User: The target is a bacterial HTH marR-type domain-containing protein.

Target sequence: MTAAADRDDEAVSRFIERFALVLSEAGFARMPARVFVALLATDSGQLTATEVAELLAVSPAAVSGAVRYLTQVGLIVREREPGSRRDHYRVRDDSWYESAMRREQMLVNWVDTLAMGADALGRDTPAGARLEESLAFMEFMTTEVPGLLDRWRTHRDQLRAQRA

Starting minibinder: GDDDDEEYLEEYDELFEAAEEAVRENPEEIGNTEDLARLVIRAMRKARPELLGSLTDDGLEALFYILFPEDYVNDPEFRREFRRNLERLLR

Advisor: All the structures and binding outcomes here come from computation, and none has been measured.

User: Do the binder mutations Glu6→Ala and Leu55→Met compromise binding relative to the starting design?

Advisor: Yes, predicted binding falls sharply, so neither is kept. Glu6, in the binder's first helix, forms a salt bridge with target Arg80 and rests against Arg85 and Arg86, while Leu55, in the fourth helix, only grazes target Ala61. Alanine cannot pair with that basic loop, which may matter, but the variant has no reliable pose to show which mutation is responsible.

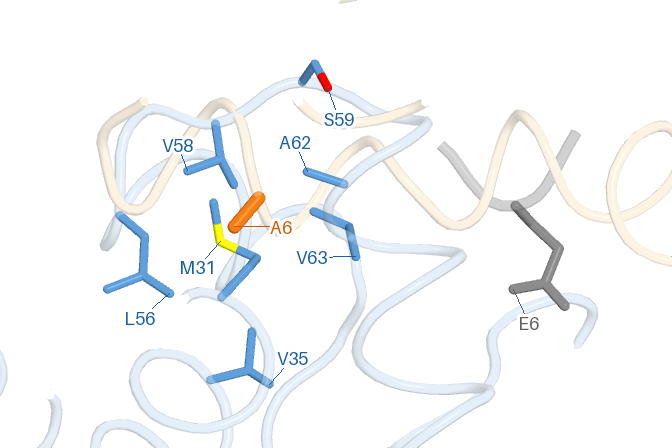
Glu6→Ala, with the variant laid onto the earlier pose and target Met31, Ser59, Ala62 and Val63 among the residues drawn; the old side chain is gray, the new one orange and the target blue. The close-ups each come from a single predicted structure, whose polar contacts are dashed; a bond that most other predictions lack is treated as absent in the text.

User: Do Asp5→Phe and Ile66→Glu compromise recognition of the target?

Advisor: Yes, predicted recognition is badly compromised, and both are dropped. Asp5 hydrogen-bonds to target Thr50, and Ile66, in the binder's fifth helix, lies against target Gly65 and Arg68. The variant cannot be placed with confidence. Plausibly, phenylalanine removes a polar partner for Thr50, or glutamate puts a charge where compact, nonpolar packing is needed.

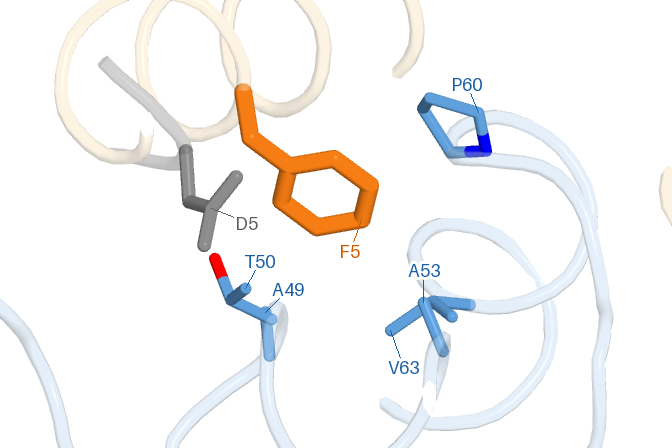
Asp5→Phe, with target Ala49, Thr50, Ala53, Pro60 and Val63.

User: Does a variant with Tyr12→Phe and Leu55→Tyr retain less affinity?

Advisor: Yes, it is predicted to retain less, so the starting design stays. Either ring at position 12 covers target Pro60 and Ala61, but Tyr55 loses leucine's faint touch on Ala61. Binder Leu9 shifts from target Val63 and Tyr89 toward Pro60, and binder Asp58 loses its hydrogen bond to target Ser59. The bulky Tyr55 might disturb how the binder sits, though this round cannot separate the mutations.

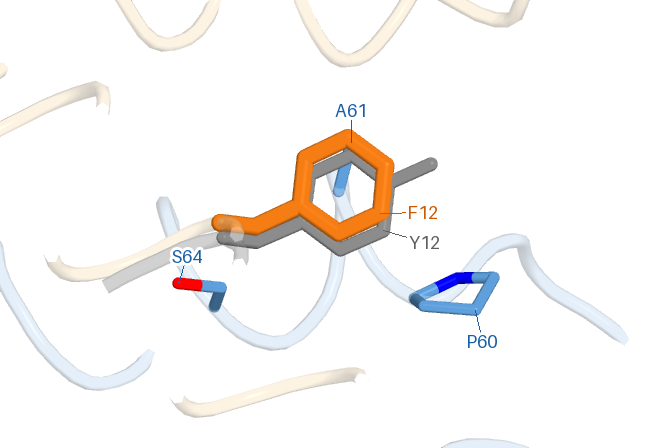
Tyr12→Phe, with target Pro60, Ala61 and Ser64.

User: Should Phe16→Tyr with Glu20→Gln be considered a downgrade?

Advisor: No, it is a predicted upgrade and becomes the working design. Phe16 lies across target Ala61, Ser64, Gly65 and Arg68. Tyrosine stays on Ser64 and Gly65 and adds a hydrogen bond to the Ala61 backbone. One helical turn along, Gln20 replaces glutamate's salt bridge to target Arg68 with a hydrogen bond and keeps the bond to Gln72. Binder Glu17 now pairs with Arg68, which may make up for the lost charge.

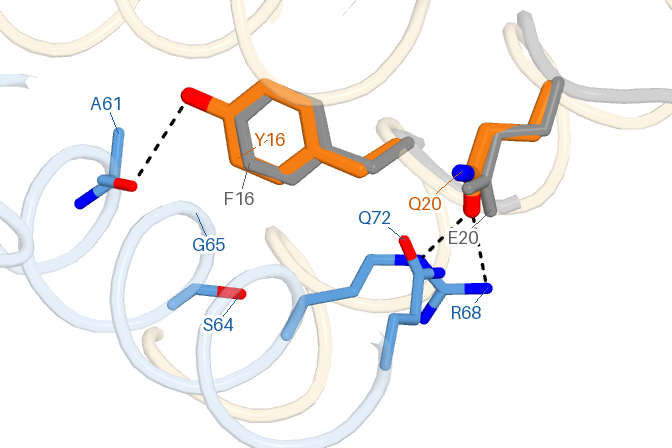
Phe16→Tyr and Glu20→Gln, with target Ala61, Ser64, Gly65, Arg68 and Gln72.

User: Should Leu9→Glu with Asp13→Glu be considered a gain-of-binding variant?

Advisor: No, it loses predicted binding and is set aside. Leu9 sits against the nonpolar target residues Ala49 and Val63, whereas Glu9 leaves Val63 and hydrogen-bonds to Tyr89. Asp13 bridges target Arg68 and Arg78 and has a backbone hydrogen bond with Ser64. The longer Glu13 retains only Arg78 and also turns to Tyr89. The new bonds apparently do not repay what is lost.

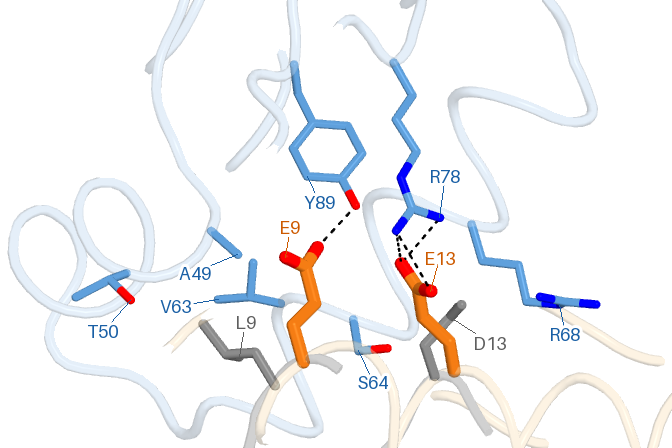
Leu9→Glu and Asp13→Glu, with target Ala49, Val63, Ser64, Arg68, Arg78 and Tyr89.

User: Is Tyr65→Met with Pro69→Ile a gain, a loss or neutral for binding?

Advisor: A predicted loss, so the working design stands. Binder Tyr65 spreads over target Ala29, Pro32, Gly65, Ala66 and Tyr69. Methionine gives up Gly65 and Ala66, and binder Ile66 also slips off Gly65. In the sixth helix, Ile69 keeps proline's contact with target Tyr69 and adds Gln72. Despite this and small gains elsewhere, a flexible chain probably fills the site less well than a broad ring.

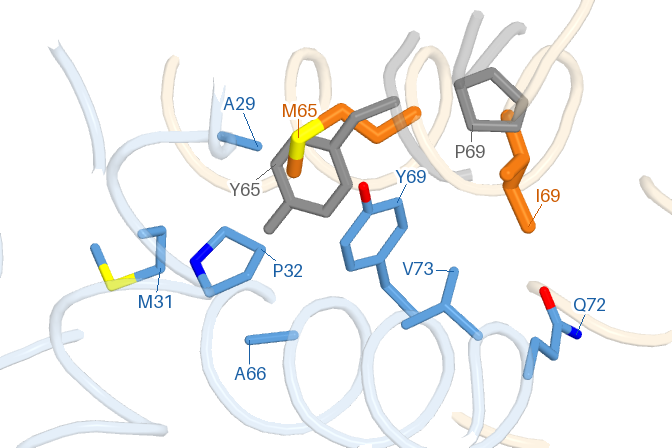
Tyr65→Met and Pro69→Ile, with target Ala29, Pro32, Ala66, Tyr69 and Gln72.

User: Do Asp13→Glu and Val73→Ile compromise binding relative to the working design?

Advisor: Yes, predicted binding weakens, and neither is kept. Ile73 touches target Gly27 just as valine does. Glu13 holds target Ser64 and Arg78 but again misses Arg68. Binder Glu17 loses Arg68 too, and binder Tyr65 comes away from target Ala66. Both Glu13 variants suggest that the shorter aspartate fits better between the arginines, although neither tests it alone.

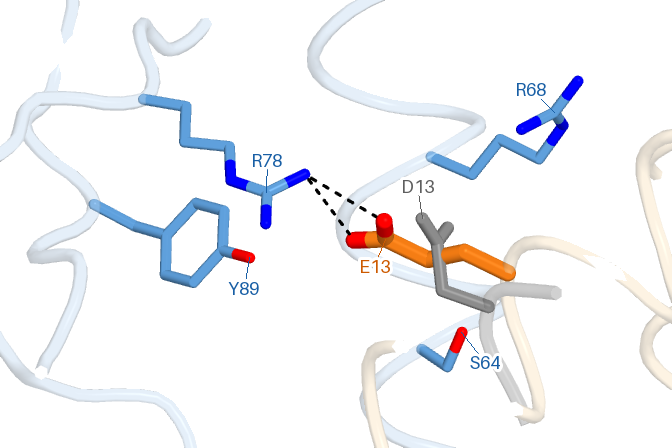
Asp13→Glu, with target Ser64, Arg68, Arg78 and Tyr89.

User: Do Glu6→Asp and Asp13→Pro compromise recognition?

Advisor: Yes, severely in the prediction, and both are discarded. No dependable pose emerges. Glu6 has no stable target contact in the working design, so suspicion falls on position 13. Proline removes the charge that pairs with target Arg68 and Arg78, and, lacking a backbone NH, it tends to disrupt helices.

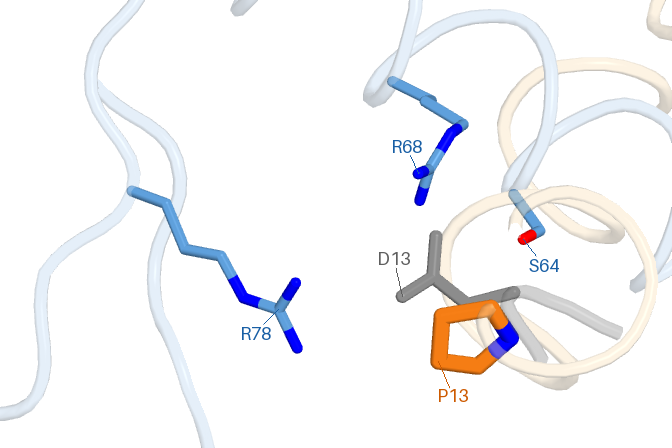
Asp13→Pro, with the variant laid onto the earlier pose beside target Ser64, Arg68 and Arg78.

User: Does the variant with Leu9→Lys and Tyr16→Phe retain less affinity?

Advisor: Yes, its expected affinity is lower, so Leu9 and Tyr16 stay. Like glutamate earlier, Lys9 abandons target Val63 for Tyr89, and it also brings a positive charge close to Arg78. Phe16 keeps its packing but has no hydroxyl to bond with the target's Ala61 backbone. Binder Asp13 loses its bond to target Ser64 as well. Either mutation could contribute.

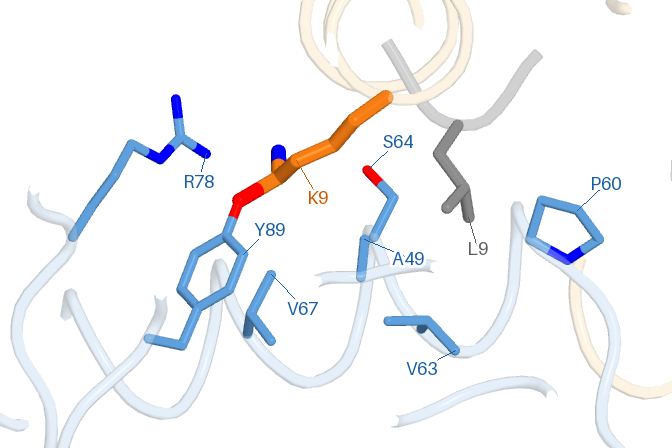
Leu9→Lys, with target Ala49, Val63, Ser64, Arg78 and Tyr89.

User: Would Asp5→Glu with Leu9→Ile count as a downgrade?

Advisor: No, the models rate it an upgrade, and both join the working design. Asp5 by now only brushes target Thr50, while the longer glutamate settles against it. Where leucine touches target Ala49 and Val63, Ile9 meets Ala49, Pro60 and Ser64, with a backbone hydrogen bond to Ser64. Together with the charged variants, this suggests the site prefers a nonpolar side chain.

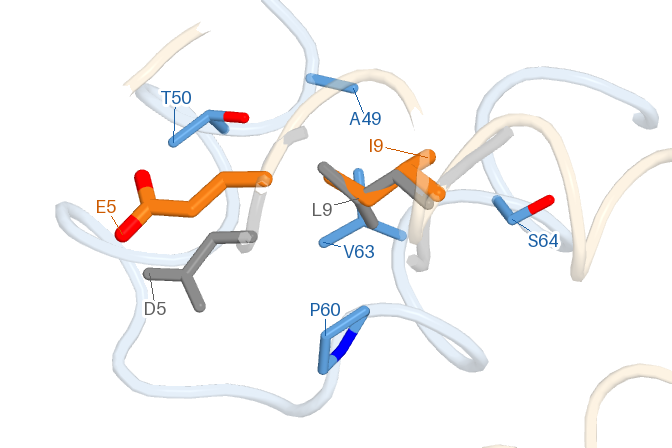
Leu9→Ile and Asp5→Glu, with target Ala49, Thr50, Pro60, Val63 and Ser64.

User: Is Asp2→Gly with Tyr12→Phe a gain-of-binding variant?

Advisor: Yes, it gains predicted binding, and both are carried forward. Gly2, at the start of the first helix, gives up a salt bridge to target Arg86 and only skims Thr50. Phe12 covers target Pro60 and Ala61 as tyrosine does, and binder Tyr16 now also leans on target Arg68. These contacts explain little of the gain, but they suggest the position 12 hydroxyl is dispensable and make Leu55→Tyr the likelier cause of the earlier loss.

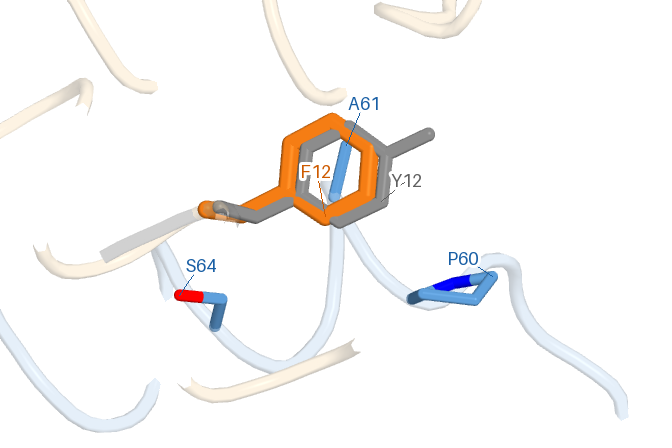
Tyr12→Phe, with target Pro60, Ala61 and Ser64.

User: How would you label Ala62→Ser with Ile66→Tyr: gain, loss or neutral?

Advisor: A large predicted loss, and neither is adopted. Binder Ala62 and Ile66 both press against target Gly65, and Ile66 also touches Arg68. Glycine has no side chain, so the helices can approach closely, perhaps leaving no room for a tyrosine ring or a serine hydroxyl. Without a trustworthy pose, that remains an inference.

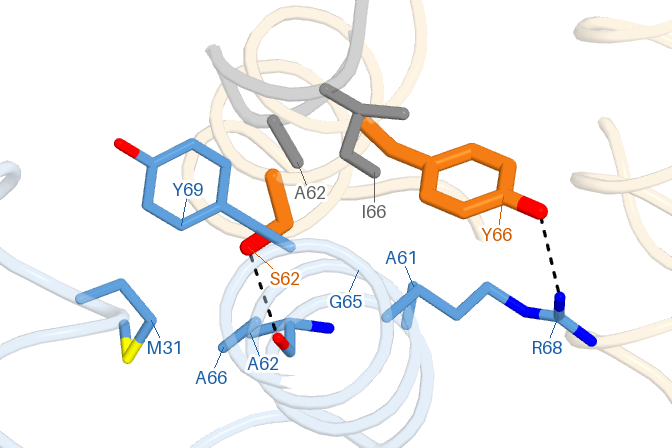
Ile66→Tyr and Ala62→Ser, with target residues including Ala61, Gly65, Ala66, Arg68 and Tyr69.

User: Do Phe68→Ser and Arg79→Ala compromise binding?

Advisor: Yes, computed binding drops, so the working design is unchanged. Neither position, in a binder loop and the seventh helix respectively, holds a lasting target contact before or after. Binder Tyr16 loses target Arg68, while binder Asp58 gains a hydrogen bond to target Ser59. The cause is unclear, though the original side chains may support the binder's own fold.

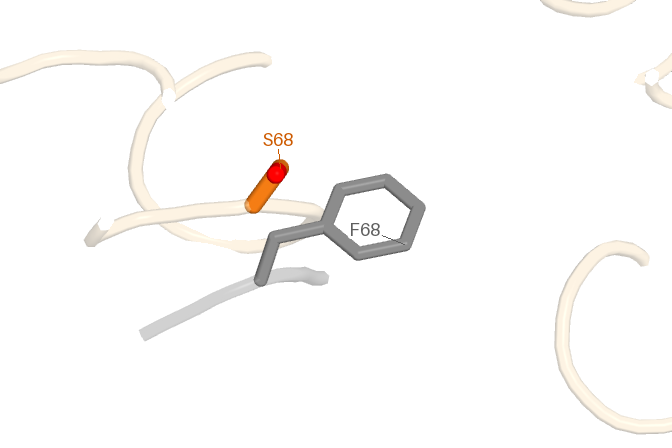
Phe68→Ser, with no target residue close enough to be drawn.

User: Do Thr56→Gly and Asp75→Ser compromise recognition of the target?

Advisor: No, predicted recognition improves, and both enter the working design. Both lie in binder loops. Gly56 gives up threonine's packing and hydrogen bond with target Ser59, and position 75 has no consistent target contact either way. Binder Glu17 also loses its salt bridge to target Arg68, and binder Asp58 leaves target Met31. The contacts do not account for the improvement, although glycine might let its loop relax.

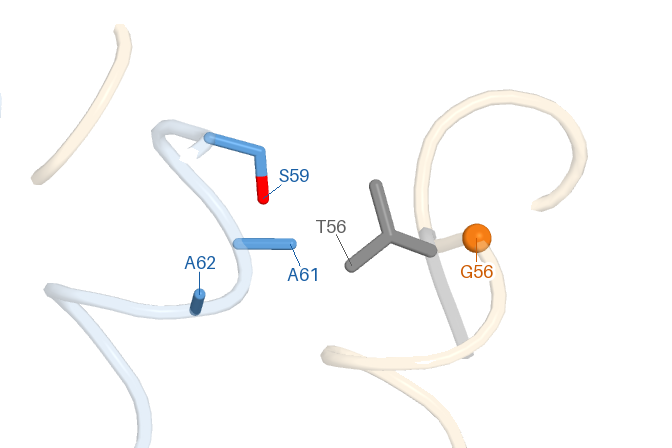
Thr56→Gly, with target Ser59, Ala61 and Ala62.

User: Does the variant with Glu61→Asp and Val73→Asp retain less affinity?

Advisor: No, it is predicted to retain about the same, so the working design remains. Position 61, in the fifth helix, does not engage the target with either acid. Asp73 touches target Gly27 as valine does, and binder Asp58 regains target Met31. The Gly27 contact seems to tolerate quite different chemistry.

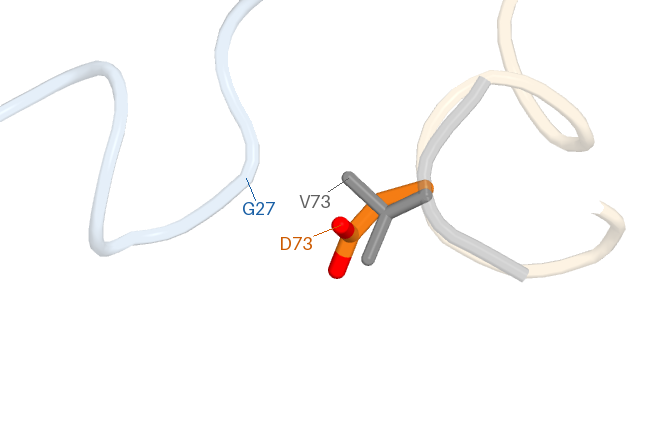
Val73→Asp, with target Gly27.

User: Should Glu61→Asp with Ile66→Val be considered a downgrade?

Advisor: No, it is essentially a lateral move in the predictions and is not taken up. Asp61 again makes no firm contact. Val66 preserves the packing on target Gly65 and Arg68 and adds a backbone hydrogen bond with Gln72. Binder Asp58 picks up target Met31, while binder Tyr65 loses its bond to the target's Ala66 backbone. Unlike glutamate or tyrosine, valine is compact and nonpolar, which may be why it fits.

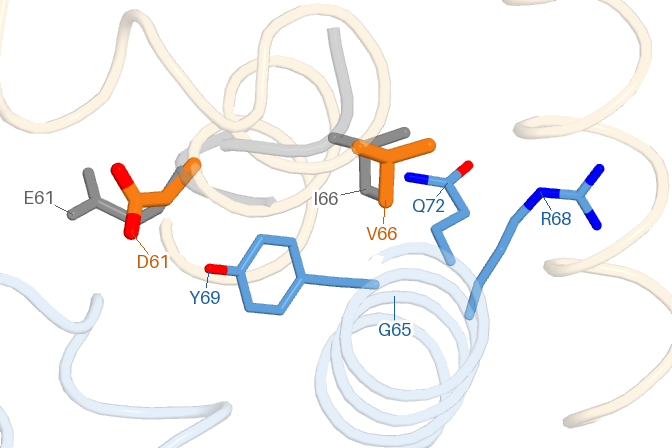
Ile66→Val and Glu61→Asp, with target Gly65, Arg68, Tyr69 and Gln72.

User: Do Gly2→Asp and Val73→Gly give a gain in binding?

Advisor: No, predicted binding is about neutral, and the working design stays. Gly2 only skirts target Thr50 and Arg86. Asp2 restores the Arg86 salt bridge but sits near the like-charged target Glu54, so the effects may cancel. Gly73 loses target Gly27, suggesting that this contact contributes little.

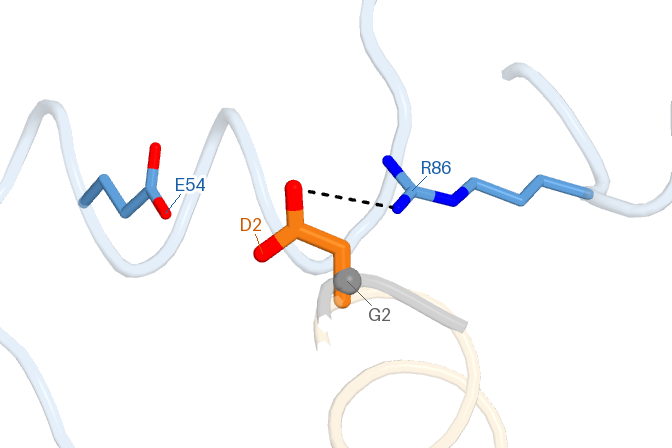
Gly2→Asp, with target Glu54 and Arg86.

User: Which design is best overall, and what does this target want from a binder?

Advisor: The best is the working design, with Asp2→Gly, Asp5→Glu, Leu9→Ile, Tyr12→Phe, Phe16→Tyr, Glu20→Gln, Thr56→Gly and Asp75→Ser. It is predicted to bind far better than the start, with a confidently modelled interface.

Final sequence: GGDDEEEYIEEFDELYEAAQEAVRENPEEIGNTEDLARLVIRAMRKARPELLGSLGDDGLEALFYILFPEDYVNSPEFRREFRRNLERLLR

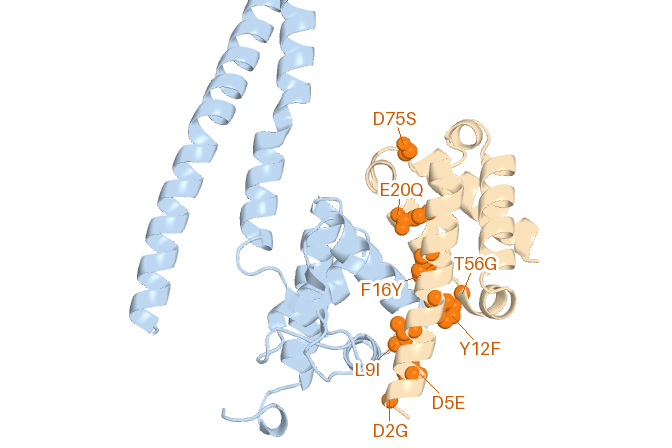
The whole final complex, with the target pale blue, the binder pale orange and side chains that differ from the start as orange spheres.

The predictions favor gripping the target helix that spans Pro60 to Gln72 with the binder's first and fifth helices. Along the first, they favor nonpolar Ile9 against target Ala49, Pro60 and Val63, an aromatic ring at 12 over Pro60 and Ala61, and a short acid at 13 between Arg68 and Arg78. Tyr16 supplies a hydrogen bond to the target's Ala61 backbone, and Gln20 bonds to Arg68 and Gln72. Binder Glu5 and Glu6 meet target Thr50.

Along the fifth helix, they favor a small Ala62 and isoleucine or valine at 66 against target Gly65, with the broad ring of binder Tyr65 covering target Ala29, Pro32, Ala66 and Tyr69. Binder positions 2, 61 and 73 appear more forgiving.

Because the mutations come in pairs, individual preferences are inferences. The predictions argue against charge at 9, glutamate or proline at 13, methionine at 65, and glutamate or tyrosine at 66. They also caution against trimming binder Phe68 and Arg79 together, even though neither holds the target directly.